# Questions and Answers on a Nanobody for Ribonuclease P Protein

The target is the ribonuclease P protein component from Dermabacteraceae.

Target sequence: MRAASRLRHNDDFRLTTRQGVSAARSHVVVHLAILSSPEVKRIQEEPRVGFVVSKKVGNSVVRSRTKRRLREIMRARLDRLPAYATVVVRTRAGINDIGHDTLVSEVDSALTSALGKLAKRNATHEGTRG

Starting nanobody, numbered sequentially from its first residue: EVQLVESGGGLVQPGGSLRLSCAASGRISSTYNAGWYRQAPGKGRELVAGIYSLVGSTGYADSVKGRFTISRDNAKNTLYLQMNSLRPEDTAVYYCAFARYPGGSLRERNVAYWGQGTLVTVSS

Predicted complex (target, then binder):
Amino acid sequence: MRAASRLRHNDDFRLTTRQGVSAARSHVVVHLAILSSPEVKRIQEEPRVGFVVSKKVGNSVVRSRTKRRLREIMRARLDRLPAYATVVVRTRAGINDIGHDTLVSEVDSALTSALGKLAKRNATHEGTRG
Amino acid sequence: EVQLVESGGGLVQPGGSLRLSCAASGRISSTYNAGWYRQAPGKGRELVAGIYSLVGSTGYADSVKGRFTISRDNAKNTLYLQMNSLRPEDTAVYYCAFARYPGGSLRERNVAYWGQGTLVTVSS
């Protein structure tokens, strides 16, 4: 996944999880936000994705592998994310015990649910126009 | 199938104004982002203005900021580009574009619907 598509700042991680919507599945949680403060400064700003892999997942080798699995899954989904979106994918217990197809299915399901929640929330807030 | 028809192009002197329109043949939900691309002779297509529904804002390429204004009338199924203070380098074919996914980016590969284009020529 390109460096420009990576979420890097601690504040963006915190704001995405605090202000965003979320959807949890057995082994992942997906947080999704469009951070309301930034003025659009560049046309076509790409979505950005960050990962939180718990120390409970395993040692540093296991955590790096888990992060790489999630990164590959999200790389294939960047084009479907909203413009200017931030996404945080968080691990849950047992993620090392499931196969790739199961993990992909959970990420897809969680992402779809989060996208629906975000669209609904923004329609409520933006739709209060006259 | 949705068809997009641009209009409002033409020949104009530097400093002049034009208003482009893009009428859609069918209804496109306001949740789909929309924008204007242009293509100058010998150059690639560039996105110059976009309306981003989930952001609730508009965006402009640096070359047109302060001179161009994008707007959208969902009741009329129409996208507009007001172009003021036109310069010779604004000479291009202008295309309207709608994103493939609700809230999705307006990157060229993510555009589902393109218009036929309308020529804008800015010349003395």

Nobody has made or tested any binder described here; the structures are computed, and every effect on binding is a prediction.

## The CDR2 tip and its neighbors

Q: I would be grateful to learn whether the L54Y, V55P, R107F variant is expected to keep, gain or lose binding to the target. In the starting design, L54 in CDR2 lies against the target's I34, P82 and N122, and its backbone hydrogen-bonds to N122. Its neighbor V55 rests on the target's Y84. R107 in CDR3 forms salt bridges with the target's E46 and D79.

A: Likely to gain binding, and by a large margin, so all three mutations carry forward into the current lead. In the model, Y54 covers I34 and N122, P55 moves to S37, and F107 lies along Q44, E45 and E46 while its backbone hydrogen-bonds to Q44. The gain comes despite the loss of two salt bridges, perhaps because the new aromatic rings cover more of the target. The mutations arrive together, so none can claim the credit.

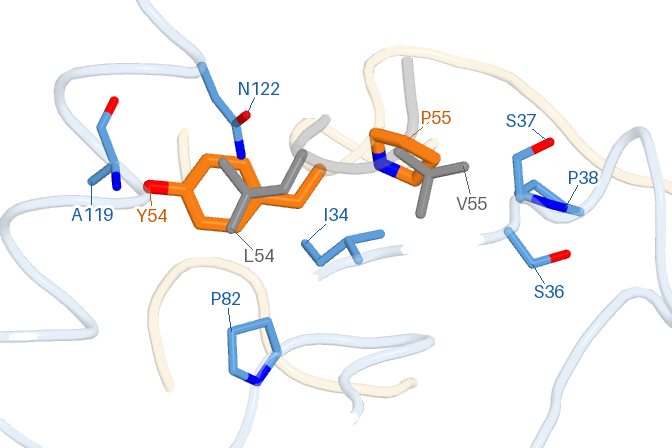
Close-up of L54Y and V55P, with the old binder side chains in gray, the new ones in orange and the target's residues in blue, among them I34, S37, P82 and N122. Dashes in these pictures mark polar contacts in a single prediction; the text follows the consensus of the predictions, so the two can differ.

Q: Would you expect S30N with N33S to help this binder engage the target? Both positions are in CDR1. S30 has no steady contact with the target, and N33 only grazes the target's A83.

A: Yes, it should help, and this variant becomes the current lead. N30 now forms a hydrogen bond with the target's E126, while S33 touches nothing steadily. Nearby, Y54 gains contact with L118, though P55 and S57 lose their contacts with S37 and E39. A plausible reason is that asparagine's polar amide suits an acidic partner, but the two mutations are not tested apart.

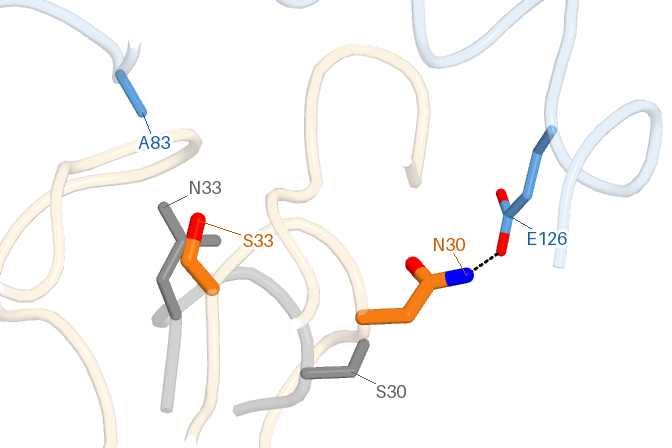
Close-up of S30N and N33S, with the target's A83 and E126.

Q: What would you expect if Y54R were applied to the binder and then tested against the target? In the current lead, Y54 in CDR2 sits among the target's P82, L118, A119 and N122.

A: Expect much weaker binding, likely. The current lead stands. R54 keeps none of those four contacts and rests on I34 instead, while Y52 and S57 both let go of P38. This is a single mutation, so the predicted loss belongs to it. The likely reason is that a charged side chain is a poor substitute for an aromatic ring on a patch that is largely nonpolar.

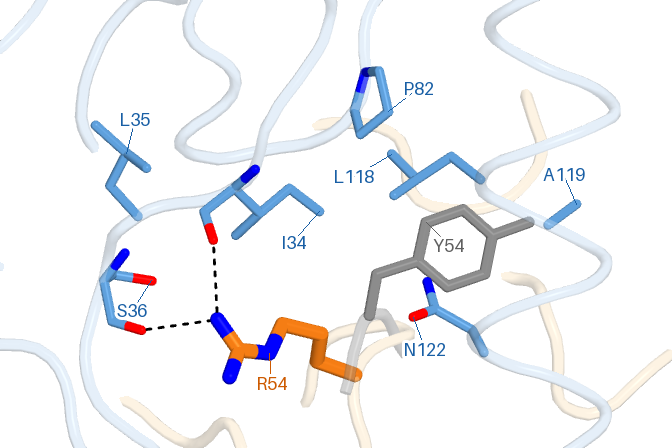
Close-up of Y54R, with the target's I34, P82, L118, A119 and N122.

Q: I would be grateful to learn whether the T58L, G104F variant is expected to keep, gain or lose binding to the target. T58, in CDR2, brushes the target's P38 and E39. G104, in CDR3, comes just within reach of L81, P82 and A83.

A: Likely to lose binding, and badly, so neither mutation is kept. The model does not settle on a reliable placement for this variant, which leaves no new contacts to interpret. Phenylalanine is far bulkier than glycine and may not fit where G104 sits, but the contacts cannot confirm this, and T58L could share the blame.

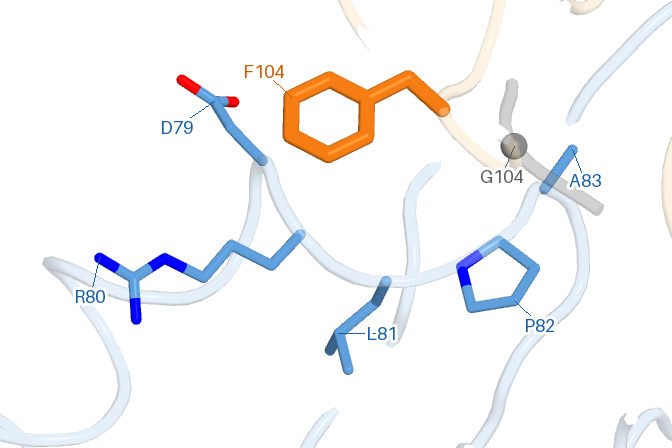
Close-up of G104F, with the target's D79, R80, L81, P82 and A83.

Q: Would you expect Y52R, Y54F and T58V, all in CDR2, to help this binder engage the target? Y52 touches the target's P38, A83 and Y84, and its side chain hydrogen-bonds to the backbone of I43. Y54 covers P82, L118, A119 and N122, and T58 skims P38 and E39.

A: No, it should hinder engagement severely, and the current lead is unchanged. R52 keeps the hydrogen bond to I43 and the contact with Y84 but leaves P38 and A83. F54 holds L118 and N122 and reaches I34, yet loses P82 and A119. V58 touches nothing steadily, and S57 loses P38. Replacing the aromatic ring at 52 with a charged chain may cost nonpolar contact, though the three effects cannot be separated.

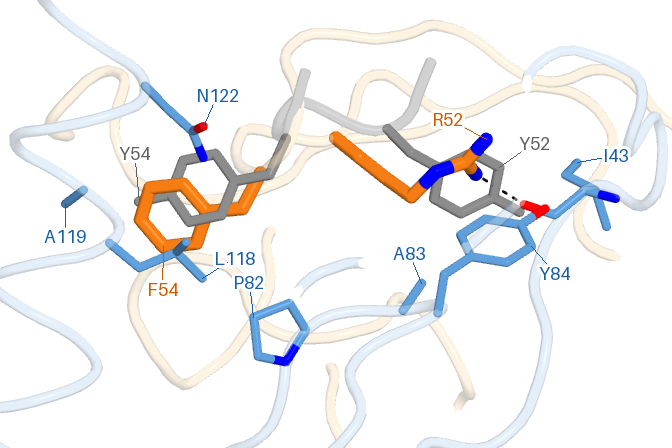
Close-up of Y52R and Y54F, with the target's I43, P82, A83, Y84, L118, A119 and N122.

## The CDR3 loop

Q: What would you expect if I51Y, G103Y and N110Y were applied to the binder and then tested against the target? I51, in CDR2, has no steady contact. In CDR3, G103 shares a backbone-to-backbone hydrogen bond with the target's A83, and N110 rests on D79.

A: Expect weaker binding, likely, so the current lead stays as it is. Y51 still touches nothing, Y103 merely skims L81 and P82 without the bond to A83, and Y110 covers L78 and D79. Elsewhere, R100 gains a salt bridge with D79 as R109 loses its own, and S105 gains a backbone hydrogen bond with L81. A bulky side chain in place of G103 may disturb the loop, but the variant does not isolate that mutation.

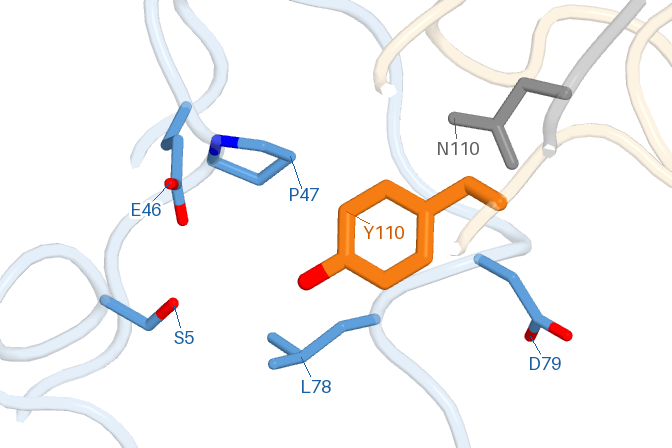
Close-up of N110Y, with the target's E46, P47, L78 and D79.

Q: I would be grateful to learn whether the S105T variant is expected to keep, gain or lose binding to the target. S105, in CDR3, sits against the target's A83.

A: Likely to gain binding, and the mutation is carried into the current lead. T105 keeps A83 and adds P47. In CDR2, the side chain of S57 now hydrogen-bonds to S36 and to the backbone of S37, and T58 gains a backbone-to-backbone hydrogen bond with P38, while Y52 and S57 give up their packing on P38. Threonine's extra methyl group probably suits the nonpolar P47. As the only mutation here, S105T can be credited with the predicted gain.

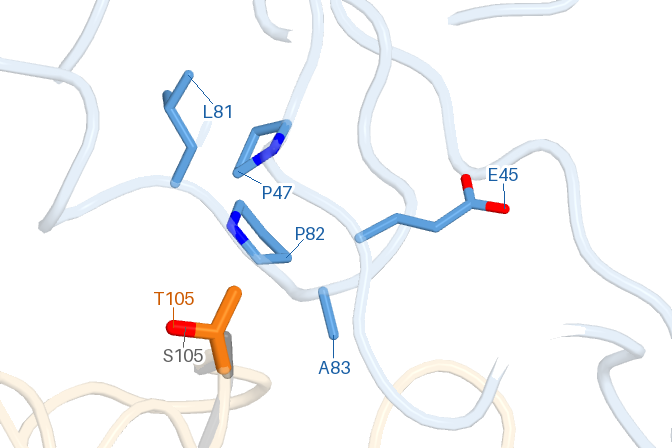
Close-up of S105T, with the target's P47 and A83 and nearby E45, L81 and P82.

Q: Would you expect G103W, F107L and R109K to help this binder engage the target? All three are in CDR3. G103 holds its backbone hydrogen bond with the target's A83. F107 lies on Q44, E45 and E46, with a backbone hydrogen bond to Q44. R109 makes salt bridges with E46 and D79, although the target's like-charged R2 is close by.

A: No, it should hinder engagement strongly, and the current lead remains in place. W103 reaches P82 and A119 but gives up the bond to A83. L107 loses E45 and its backbone bond, and K109 only grazes D79. The hydrogen bonds made by N30 and S57 also vanish. Losing both salt bridges at 109 probably hurts, but the harm cannot be assigned to one mutation.

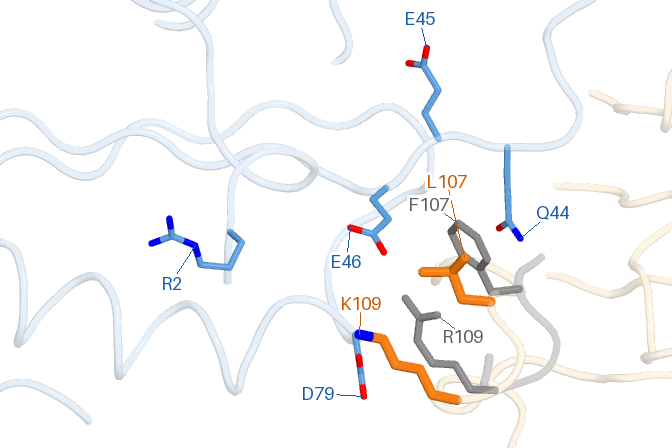
Close-up of F107L and R109K, with the target's R2, Q44, E45, E46 and D79.

## The CDR2 edge and the CDR3 flank

Q: What would you expect if G59W were applied to the binder and then tested against the target? G59, near the end of CDR2, barely meets the target's V40 and I43.

A: Expect weaker binding, probably, with the current lead kept. W59 makes broad contact with V40, K41 and R42, but the whole binder shifts. L47 trades I43 and Q44 for R42, and Y52 swaps its hydrogen bond to the I43 backbone for one to E45. The large ring seems to win local contact at the expense of the surrounding fit.

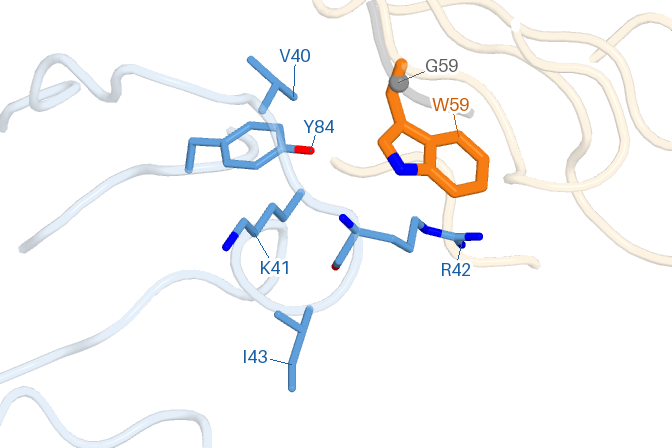
Close-up of G59W, with the target's V40, K41, R42, I43 and Y84.

Q: I would be grateful to learn whether the S53N, T58H, Y101F variant is expected to keep, gain or lose binding to the target. In CDR2, S53 passes close to the target's N122 and E126, and T58 makes backbone-to-backbone hydrogen bonds with P38 and V40. In CDR3, Y101 lies on D79 and R80.

A: Likely to lose binding, so none of the three is adopted. F101 keeps both of its neighbors, but N53 and H58 have no steady contact. The hydrogen bonds from N30 to E126 and from S57 to S36 are gone too, as is Y54's contact with A119. The lost hydrogen bonds offer a reasonable explanation, though not one that singles out a mutation.

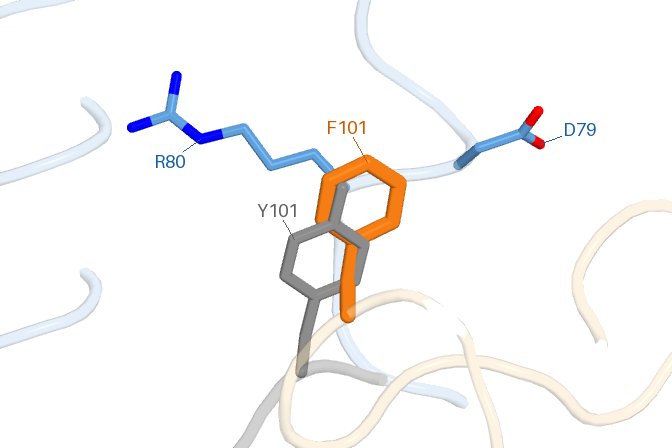
Close-up of Y101F, with the target's D79 and R80.

Q: Would you expect Y101W with F107L to help this binder engage the target? In CDR3, Y101 covers the target's D79 and R80. F107 spans Q44, E45 and E46 and adds a backbone hydrogen bond to Q44.

A: No, it should hinder engagement, and the current lead does not change. W101 keeps only R80, and L107 keeps only E46, without the backbone bond. In CDR2, Y52 gains I43 and Q44 and P55 gains I34, but S57 loses both hydrogen bonds and T58 loses its bond with P38. Leucine lacks the aromatic ring that spans this stretch, which may contribute, but W101 may matter as well.

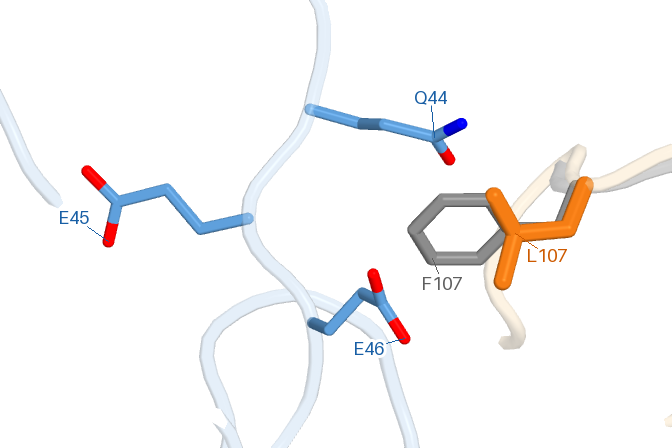
Close-up of F107L, with the target's Q44, E45 and E46.

Q: What would you expect if Y54F, S57N and R109K were applied to the binder and then tested against the target? Y54 now touches the target's I34, P82, L118, A119 and N122. S57 hydrogen-bonds to S36 and to the backbone of S37, and R109 bridges E46 and D79.

A: Expect weaker binding, likely; the current lead holds. F54 loses only L118, but N57 turns to Y84 and forfeits both hydrogen bonds. K109 keeps its salt bridge with D79 and loses the one with E46. N30 and T58 also lose their hydrogen bonds. Fewer polar and charged pairings would fit the result, with the blame shared.

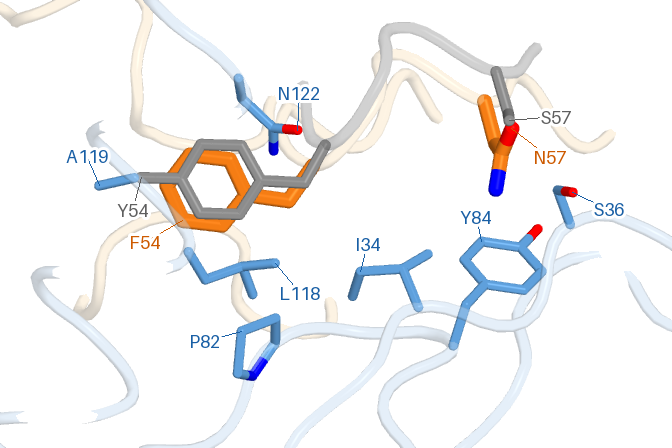
Close-up of Y54F and S57N, with the target's I34, S36, P82, Y84, L118, A119 and N122.

Q: I would be grateful to learn whether the T105Y, F107G, N110G variant is expected to keep, gain or lose binding to the target. In CDR3, T105 rests on the target's P47 and A83, F107 on Q44, E45 and E46, and N110 on D79.

A: Likely to lose binding, by a wide margin, and the current lead stays. The model gives no trustworthy placement, so there are no new contacts to compare. Glycine has no side chain to replace the phenylalanine ring, which may be part of the cause, but the three mutations cannot be told apart.

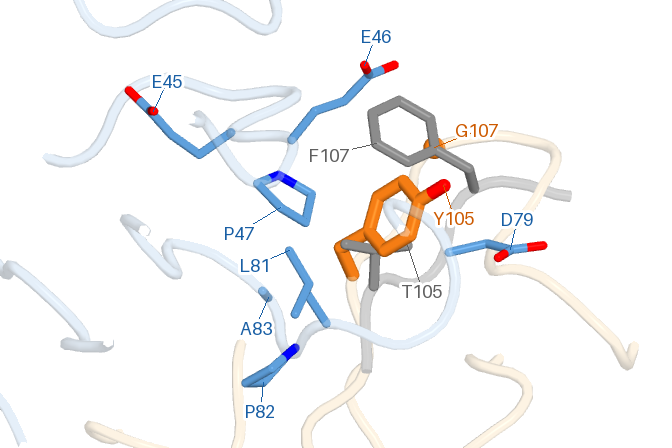
Close-up of T105Y and F107G, with the target's E45, E46, P47 and A83.

Q: Would you expect S53T with R109H to help this binder engage the target? S53, in CDR2, skirts the target's N122 and E126. R109, in CDR3, forms salt bridges with E46 and D79.

A: No, it should hinder engagement, so the current lead is retained. T53 just reaches N122, and H109 has a hydrogen bond to D79 in place of the two salt bridges. Y60 also loses its contact with E39. Histidine is often uncharged, so it is probably a weaker partner for two acids, though S53T is not ruled out as a contributor.

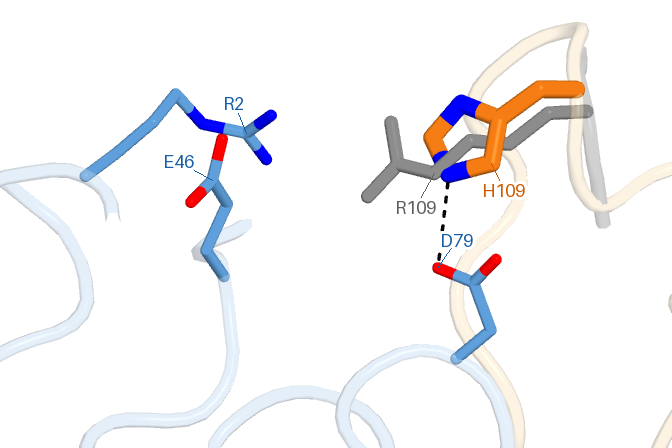
Close-up of R109H, with the target's R2, E46 and D79.

Q: What would you expect if S57L and G104H were applied to the binder and then tested against the target? S57, in CDR2, hydrogen-bonds to the target's S36 and to the backbone of S37. G104, in CDR3, only skims L81, P82 and A83.

A: Expect much weaker binding, likely, and neither mutation is kept. L57 hardly meets I34 and S36. H104 does gain contact with D79 and R80 and a hydrogen bond to the backbone of D79, but N30 loses E126, Y101 loses D79 and T105 loses P47. Leucine's side chain cannot form the hydrogen bonds that serine made, a likely part of the loss, with G104H also in play.

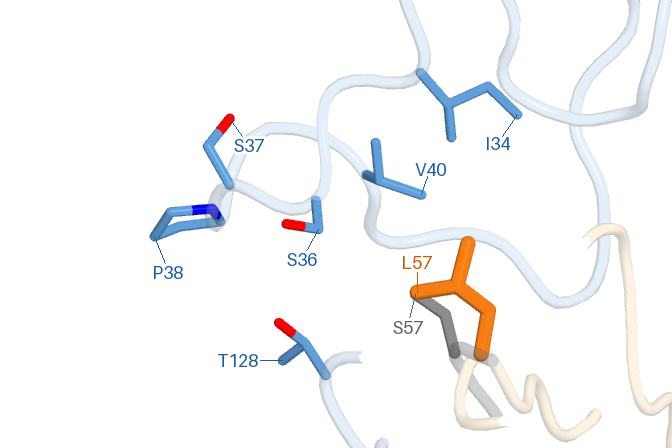
Close-up of S57L, with the target's I34, S36, S37, P38 and V40.

## What this target favors

Q: Which design is the overall best?

A: It is the S105T variant, which also carries L54Y, V55P, R107F, S30N and N33S. It is predicted to bind far better than the starting nanobody.

Final sequence: EVQLVESGGGLVQPGGSLRLSCAASGRISNTYSAGWYRQAPGKGRELVAGIYSYPGSTGYADSVKGRFTISRDNAKNTLYLQMNSLRPEDTAVYYCAFARYPGGTLFERNVAYWGQGTLVTVSS

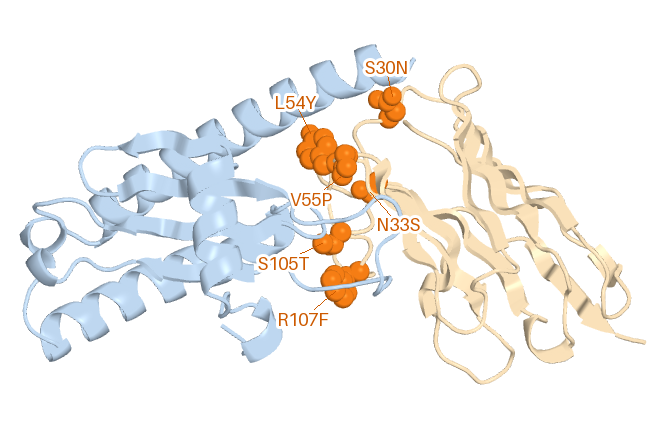
The whole final complex, with the target in pale blue, the binder in pale orange and the side chains that differ from the start shown as orange spheres.

Q: What does this target want from a binder?

A: The predictions favor an aromatic side chain at 54, where tyrosine covers I34, P82, L118, A119 and N122. Arginine there is clearly disfavored; phenylalanine appears only in weaker combinations, so its own effect is unknown. Y52 also seems worth keeping. At 57, a small polar serine suits S36 and S37, while asparagine and leucine both lose its hydrogen bonds in mixed variants.

In CDR3, threonine at 105 is the best supported choice, meeting P47 and A83. Phenylalanine at 107 suits the Q44 to E46 stretch, and variants with leucine or glycine there fare worse, always alongside other mutations. Arginine at 109 pairs with the acidic E46 and D79, and lysine and histidine both keep less of that pairing. Asparagine at 30 offers a hydrogen bond to E126.

The predictions advise against bulk at G59, where tryptophan alone weakens binding. They also urge caution with larger side chains at G103 and G104, since every variant carrying one is predicted to lose, though never in isolation. New contact at one spot does not ensure a better fit overall.